Antibody Fv variants against a Streptomyces DUF3303 protein

A glutamate projected from a helix at this site on a DUF3303 domain-containing protein from an unclassified Streptomyces, offering a binder both a charged tip and a stem to pack against. Beyond the helix lay a loop and strands with mixed acidic and hydrophobic side chains. All structures and binding outcomes here were computed, and none was tested by experiment.

Target: MRTLMTVQIDSAAGSRAVESGAMQQTLEHLVQQIEPEAAFFSPVDGLRTAFFLFDLKDPSDLPRLVEPAFRDFNARVHLTPAMNLDDLRAGMQKLGKA

Starting Fv: VH: QVQLVQSGAEVKKPGASVKVSCKASGYIAPLYKMHWVRQAPGQGLEYMGWIIASSGNINYAQKFQGRVTMTRDTSISTVYMEVRRLRSDDTAVYYCATILRSLSVWGQGTLVTVSS VL: DIVMTQSPSSLSASVGDRVTITCRASQNIGDDLHWYQHEPGKAPKLLIYAADNLKGGVTSRFSGSGSGTDFTLTISTLQPEDFATYYCLQRKSDIFTFGGGTKVDIK

Predicted structure:
Amino acid sequence: MRTLMTVQIDSAAGSRAVESGAMQQTLEHLVQQIEPEAAFFSPVDGLRTAFFLFDLKDPSDLPRLVEPAFRDFNARVHLTPAMNLDDLRAGMQKLGKA
Amino acid sequence: QVQLVQSGAEVKKPGASVKVSCKASGYIAPLYKMHWVRQAPGQGLEYMGWIIASSGNINYAQKFQGRVTMTRDTSISTVYMEVRRLRSDDTAVYYCATILRSLSVWGQGTLVTVSS
Amino acid sequence: DIVMTQSPSSLSASVGDRVTITCRASQNIGDDLHWYQHEPGKAPKLLIYAADNLKGGVTSRFSGSGSGTDFTLTISTLQPEDFATYYCLQRKSDIFTFGGGTKVDIK
């Protein structure tokens, strides 16, 4: 299932990670585990924030996927189902058939 | 989001080396594993290994250990794959690819011909 | 490296036929088995990921099944555009491996 993960990095933890080089290492590890089709980085609410669009195969994968963000970034993590345009068109067709 | 463009075809003699480039577009590309795959004429797809451009981390398939070197130049968003001590059976189309669970993006392929 | 044994290596079939291709892994790979279609001169195309998930935009004539060591790709009603070579790919290990391929020819 296509899923949007938002990782909002704690300000103090993020600053320590940048200074130590751990930011790059943790982000690389997250990308290797998540295998996102798209990723974006922007400050949100004054916090360094990562957005990963990926395929969540099974809810039991969540601890492995999110734990590095909790441990290394003291992050707030949000997960929501997401649609690209093709998914949305397919959903709208299903509504028309109902 | 990622597009991969490879260097042009090459003709080499046995014993020479070849270095194929793969330029990646897209902000996240340096964090992905960039995989290398080849196909010799009349043969199947053969996996060679991967490199992560951001860290320089690499891993080679056992068959290619000792003859293949993967490197990167992050300033131009490019990874390289070099095969040394070329033999005629190294003639193949070489692909770079991002190979994700539910998505893959492939370069256009680079024909390397090894002939006496 | 995990060895992927794919069979048959080639087959001849007519439009409308049901085609079945198998892959066997040398060790348990769970469901981390993926099917690709490859036409000469084009990049490989992902059809089925994680054993049985149809890639978005791929025709429902393709289906996958299996887990552990034994996997199957099925084409329910072969069409002219389906004459290509098919590969399984395991991604369970850090080093991926392809099956030997199955060439599907007309007749």

Numbering is sequential along each chain. Binder residues carry VH or VL, and all others are the target's. Initially, VH CDR-H2 surrounded that glutamate, Glu28, while CDR-H1 covered Val31, Pro36, Ala39 and Phe41. CDR-H3 and VL met the charged edge at Glu35, Glu37 and Lys57. Each variant was made from, and compared with, the best design so far, called the reference.

The first variant had histidine in place of VH Pro30, which had no steady contact, and arginine in place of VH Tyr32, which packed on Val31 and Pro36 and hydrogen-bonded to the Pro36 backbone. The calculation favored it, and it became the reference. VH Arg32 bonded to the backbone of both Pro36 and Glu37, VH Arg101 gained packing on Asp55, and VH His30 had no steady partner. Arginine's several donors may suit exposed carbonyls, although neither edit was tested alone.

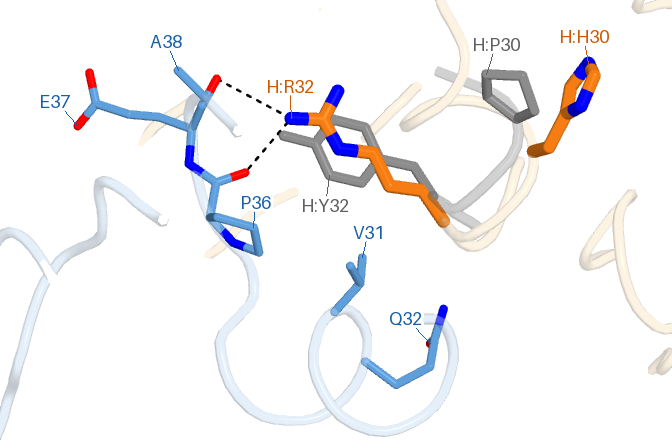
Arginine in place of VH Tyr32 and histidine in place of VH Pro30 near Val31, Pro36 and Glu37, with old side chains gray, new ones orange and target residues blue. These views use one predicted model apiece and draw its polar contacts as dashes; a bond that most other predictions lack is treated as absent in the text.

Next came glycine in place of VH Leu100, a CDR-H3 residue that only grazed Glu35, Pro36 and Glu37. Predicted binding was weaker. The glycine made no steady contact and the Fv adopted a different pose, suggesting that in this background the leucine helped shape the loop.

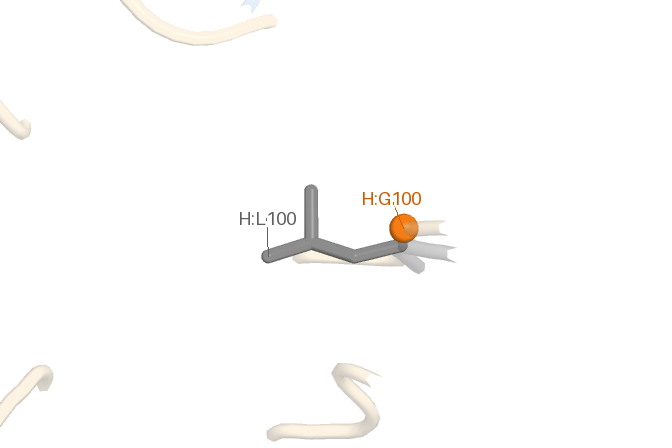
Glycine in place of VH Leu100, with the old binder overlaid on the new pose.

One variant combined asparagine in place of VH Ser54, threonine in place of VH Ser102 and isoleucine in place of VH Leu103. The old residues had, respectively, engaged Gln24 and Glu28, brushed Asp55, and packed on Glu37. It outperformed the reference in silico, and all three edits were kept. VH Asn54 retained only the Glu28 hydrogen bond, VH Thr102 packed on Asp55, VH Ile103 lost steady contact, and VH Ile28 gained Phe41. The new packing may have outweighed the losses.

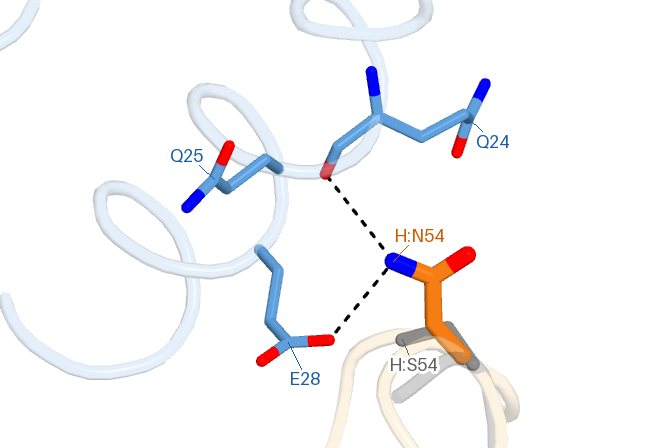
Asparagine in place of VH Ser54, beside Gln24 and Glu28.

Lysine was then put in place of both VH Leu31, which lay against Leu27, Glu28 and Val31 with a backbone hydrogen bond to Gln32, and VH Arg32, the partner of the Pro36 backbone. The calculation strongly disfavored the pair, and no reliable pose emerged. Burying a charge against the helix was probably costly, and lysine also lacks arginine's broad hydrogen-bonding head.

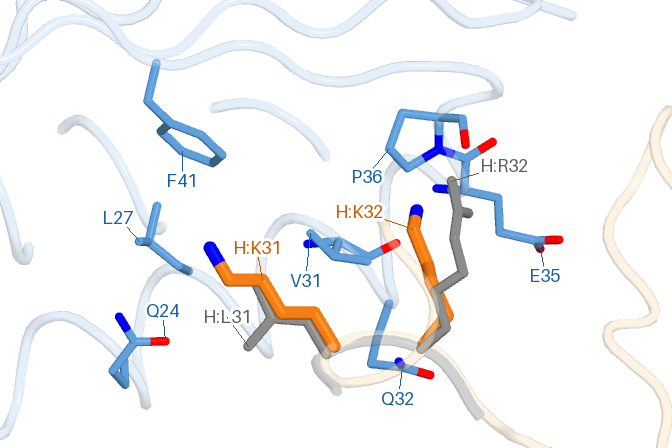
Lysines in place of VH Leu31 and VH Arg32, overlaid on the earlier pose near Leu27, Val31 and Pro36.

Another variant carried aspartate in place of VH Ser55, which bonded to Glu28 through side chain and backbone, and histidine in place of VH Thr102, which rested on Asp55. It was far inferior by the score and could not be placed with confidence. Aspartate would face Glu28 with a like charge and no side-chain donor, though the bulkier histidine may have contributed.

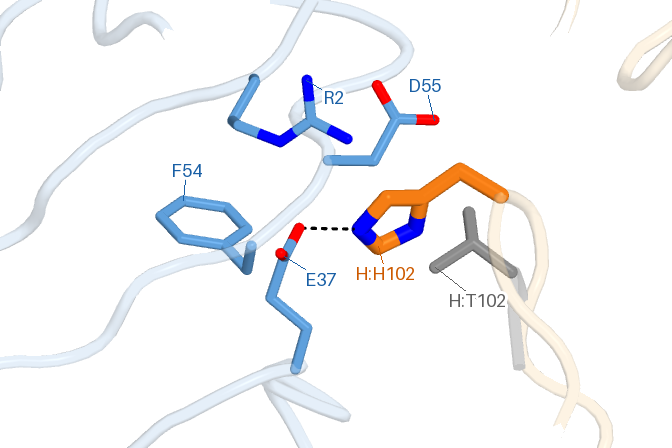
Histidine in place of VH Thr102, near Glu37, Phe54 and Asp55.

Leucine in place of VH Arg32, asparagine in place of VH Ile52 and lysine in place of VH Ser55 were tried together. The originals held the Pro36 backbone, packed on Glu28 and Gln32, and hydrogen-bonded to Glu28, respectively. The set was predicted to diminish binding greatly, and its pose was uncertain. Leucine's side chain cannot donate a hydrogen bond and asparagine offers less nonpolar surface, but the causes could not be separated.

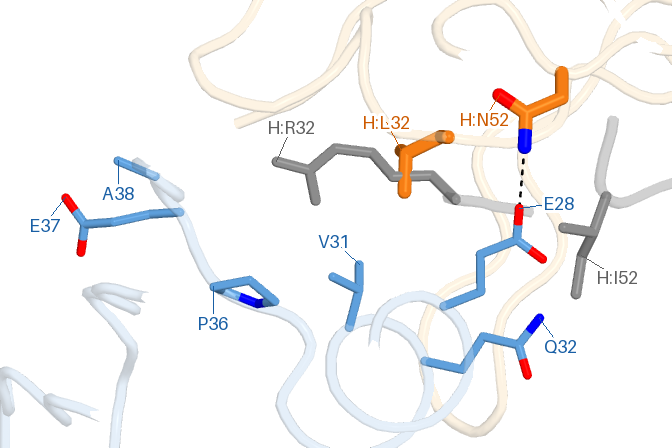
Leucine in place of VH Arg32 and asparagine in place of VH Ile52, near Glu28, Gln32 and Pro36.

Lysine in place of VH Ser55, the Glu28 partner, was also paired with valine in place of VH Ile28, which sat against Val31, Ala39 and Phe41. Predicted binding was much weaker, with no dependable pose. Valine may have underfilled the hydrophobic patch, or lysine, despite its complementary charge, may have been too long to reproduce serine's close bonds.

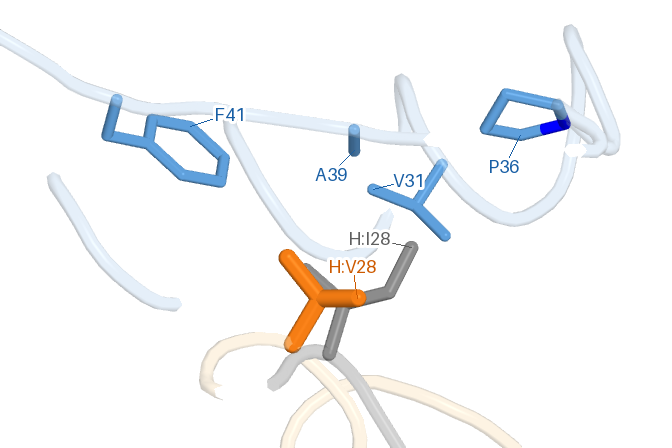
Valine in place of VH Ile28, near Val31, Ala39 and Phe41.

The next variant had arginine in place of VH Asn54, a hydrogen-bond partner of Glu28, and lysine in place of VL Arg91, which formed a salt bridge with Glu35. It underperformed in silico. VH Arg54 made a salt bridge with Glu28, but VL Lys91 traded Glu35 for a backbone hydrogen bond with Lys57. The pose shifted, and despite new CDR-H1 contacts elsewhere, VH Tyr27 left Phe41 and VH Ile28 left Val31 and Ala39. The new bonds apparently did not repay those losses.

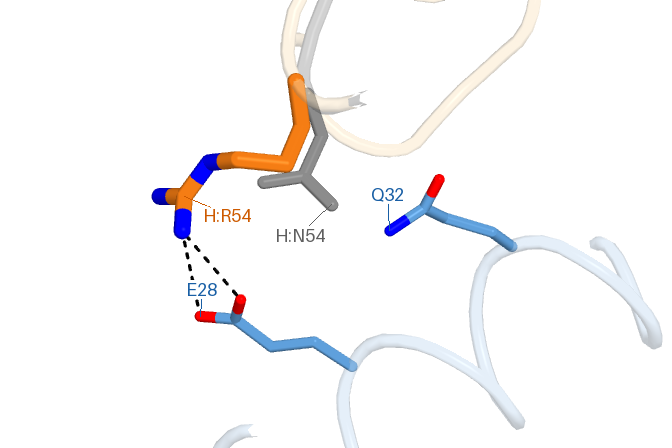
Arginine in place of VH Asn54 near Glu28 and Gln32, with the old binder overlaid on the new pose.

Glycine in place of VH Leu100, which now just brushed Glu35 and Pro36, was combined with aspartate in place of VL Gly30, which had no steady contact. This variant was superior by the score and became the reference. VH Gly100 grazed Glu35 and VL Asp30 found no steady partner, but VH Arg101 gained packing on Glu35 and shed a like-charge approach to Lys57. The loop may have settled differently. Since glycine alone had been disfavored earlier, its effect probably depended on the aspartate or the intervening edits.

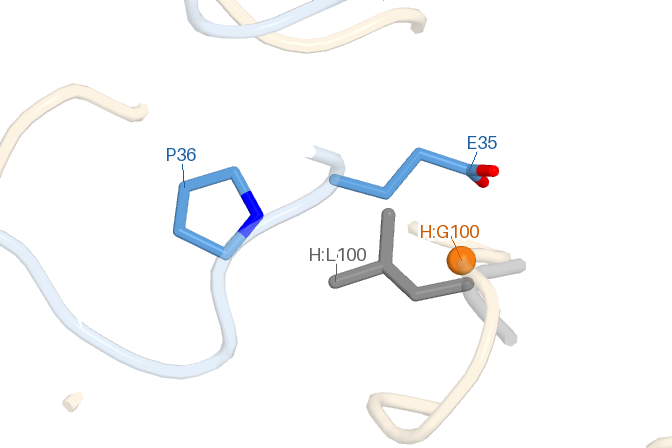
Glycine in place of VH Leu100, near Glu35 and Pro36.

A single edit put leucine in place of VH Ile28, on the patch of Val31, Ala39 and Phe41. The calculation disfavored it heavily. Leucine touched the same residues, so the contacts did not explain the drop. Isoleucine's branching near the backbone may have fitted the patch or supported the loop better.

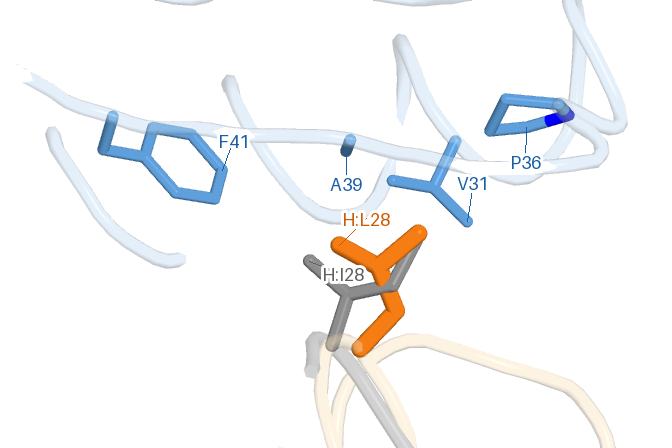
Leucine in place of VH Ile28, near Val31, Ala39 and Phe41.

Tyrosine went in place of VL Asp32, a CDR-L1 residue without steady target contact. The edit was predicted to boost binding and was carried forward. The tyrosine had no steady contact either, leaving the gain unexplained. Removing a negative charge opposite an acidic site, or bracing nearby loops, were possibilities.

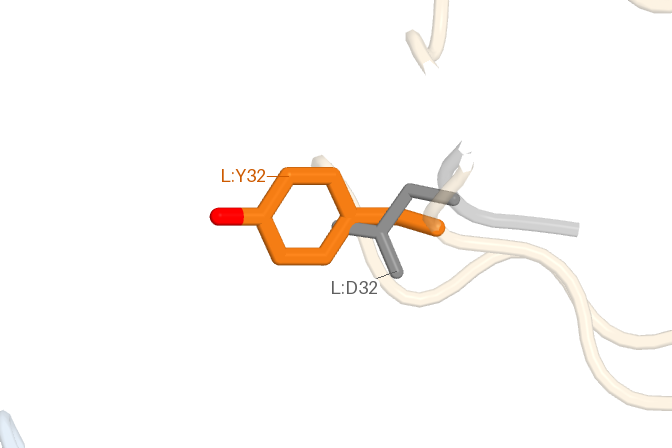
Tyrosine in place of VL Asp32, with no target residue close enough to draw.

Two starting residues were then restored: serine in place of VH Asn54, which bonded to Glu28, and leucine in place of VH Gly100, which skimmed Glu35. Predicted binding was far weaker. VH Ser54 kept Glu28 and regained Gln24, while VH Leu100 packed on Glu35 and VH Ile103 on Glu37. However, VH His30 lost a hydrogen bond it had acquired with Gln24, VH Ser55 lost its backbone bond to Glu28, and VH Arg101 lost its Glu35 packing. The restored residues seemed to compete with their neighbors for partners.

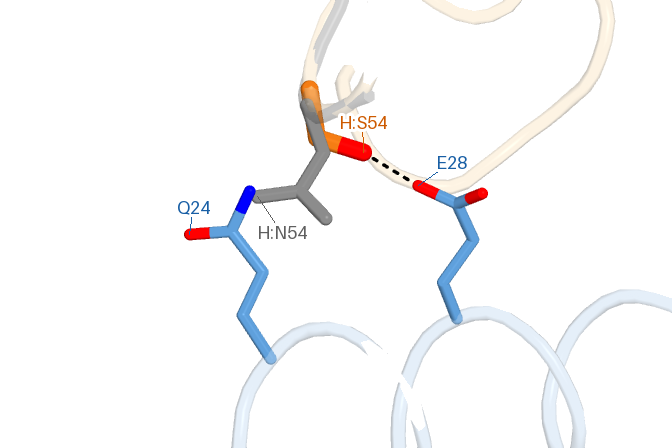
Serine in place of VH Asn54, beside Gln24 and Glu28.

Isoleucine in place of VH Tyr27, by now packed on Phe40, came with tyrosine in place of VH Arg32 and leucine in place of VH Ser55, the partners of Pro36 and Glu28. The variant underperformed badly in silico and yielded no trustworthy pose. Tyrosine at VH position 32 had been compatible with the starting pose, so the missing aromatic ring at 27 or hydroxyl at 55 seemed the likelier cause.

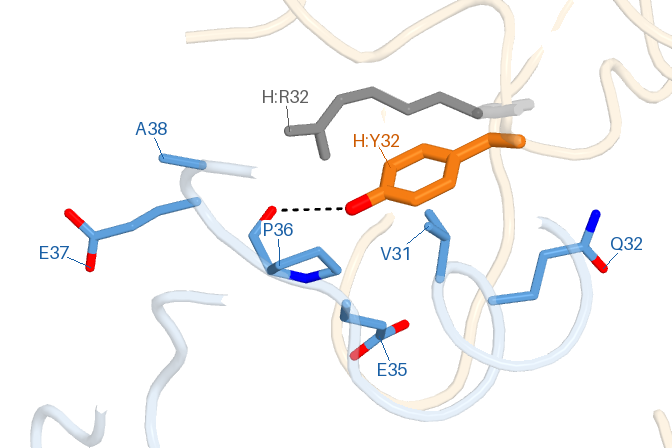
Tyrosine in place of VH Arg32, near Val31, Pro36 and Glu37.

Isoleucine in place of VH Tyr27, the Phe40 contact, was also tried with glutamate in place of VL Asp31, which formed a salt bridge with Lys57. This pair was much inferior by the score, and its placement was unresolved. Glutamate preserved the charge, which pointed toward the lost ring, although its extra length could have disturbed the bridge.

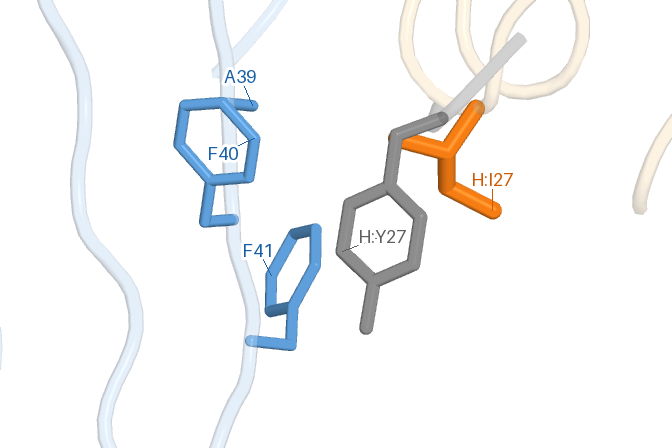
Isoleucine in place of VH Tyr27, near Ala39, Phe40 and Phe41.

In CDR-H2, threonine went in place of VH Asn54, which bonded to Glu28, and arginine in place of VH Asn57, which hardly reached it. The edits were predicted to diminish binding. VH Thr54 engaged Gln24 and Glu28, and VH Arg57 formed a salt bridge with Glu28, but VH Tyr27 lost Phe40 and VH His30 lost Gln24. Gains at the helix again appeared to come at the expense of CDR-H1.

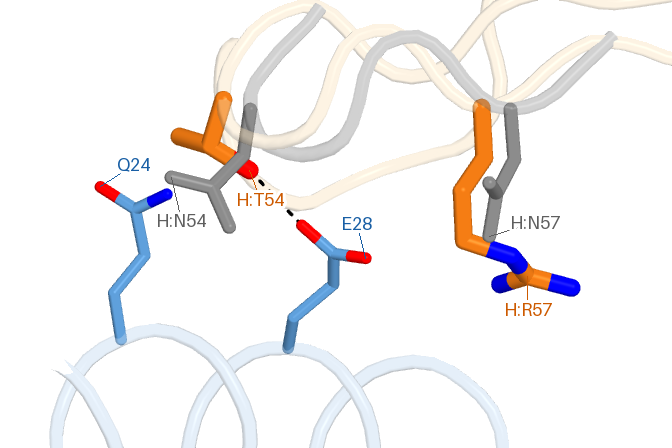
Threonine in place of VH Asn54 and arginine in place of VH Asn57, near Gln24 and Glu28.

Methionine in place of VH Leu31, which lay along Leu27, Glu28, Val31 and Gln32, was paired with serine in place of VH Arg32, the donor to the Pro36 backbone. The calculation disfavored this by a wide margin. Methionine kept leucine's contacts, but serine only brushed Val31 and Gln32. VH Ile28 exchanged Phe41 for Pro36, VH His30 lost Gln24, and VH Ile52 lost Gln32. Serine was probably too short to anchor the loop, though methionine was not tested alone.

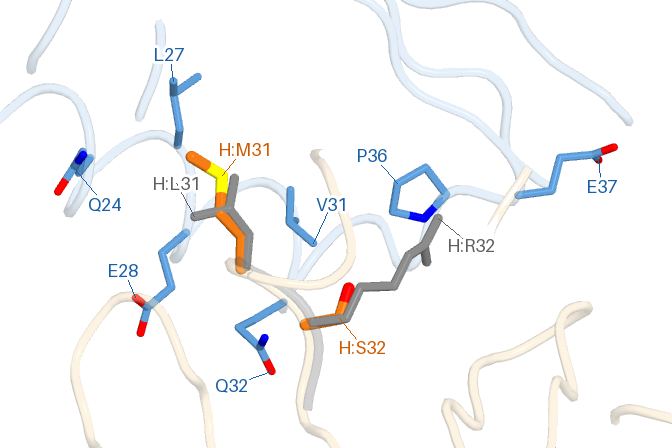
Methionine in place of VH Leu31 and serine in place of VH Arg32, near Leu27, Val31, Gln32 and Pro36.

The best design overall was the reference established by tyrosine in place of VL Asp32. It also carried VH His30, Arg32, Asn54, Gly100, Thr102 and Ile103, and VL Asp30. It far outperformed the start in silico, with a confidently modelled interface.

Final Fv: VH: QVQLVQSGAEVKKPGASVKVSCKASGYIAHLRKMHWVRQAPGQGLEYMGWIIANSGNINYAQKFQGRVTMTRDTSISTVYMEVRRLRSDDTAVYYCATIGRTISVWGQGTLVTVSS VL: DIVMTQSPSSLSASVGDRVTITCRASQNIDDYLHWYQHEPGKAPKLLIYAADNLKGGVTSRFSGSGSGTDFTLTISTLQPEDFATYYCLQRKSDIFTFGGGTKVDIK

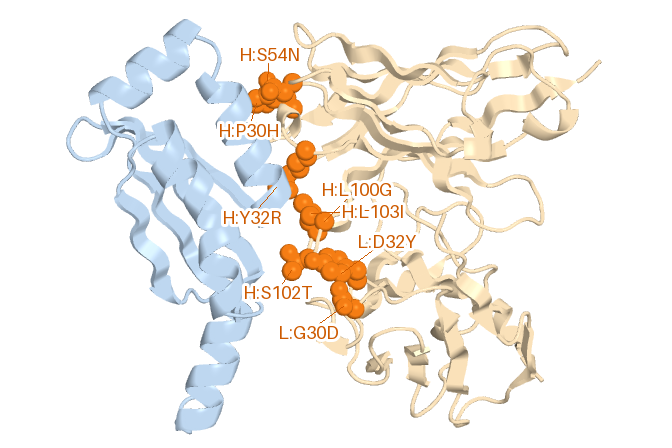
The final complex, with the target pale blue, the binder pale orange and side chains that differ from the start as orange spheres.

The predictions favored a closely fitted hydrophobic center: isoleucine at VH 28 on Val31, Ala39 and Phe41, leucine at VH 31 along the helix, and an aromatic ring at VH 27 on Phe40. Around it they favored a long donor, VH Arg32, for the Pro36 backbone, and small neutral donors, VH Asn54 and Ser55, for Glu28, with VH Ile52 packed alongside and VH His30 reaching Gln24. The charged edge was best served by VH Arg101 and Thr102 at Asp55, VL Arg91 at Glu35 and VL Asp31 at Lys57. Glycine at VH 100 was favored only in context, and tyrosine at VL 32 without direct contact.

The predictions argued against even the conservative swap to leucine at VH 28. They also disfavored every variant that replaced VH Tyr27, Arg32 or Ser55 or added a salt bridge to Glu28, although those edits always had companions. New contacts were generally a poor trade when CDR-H1 lost its own.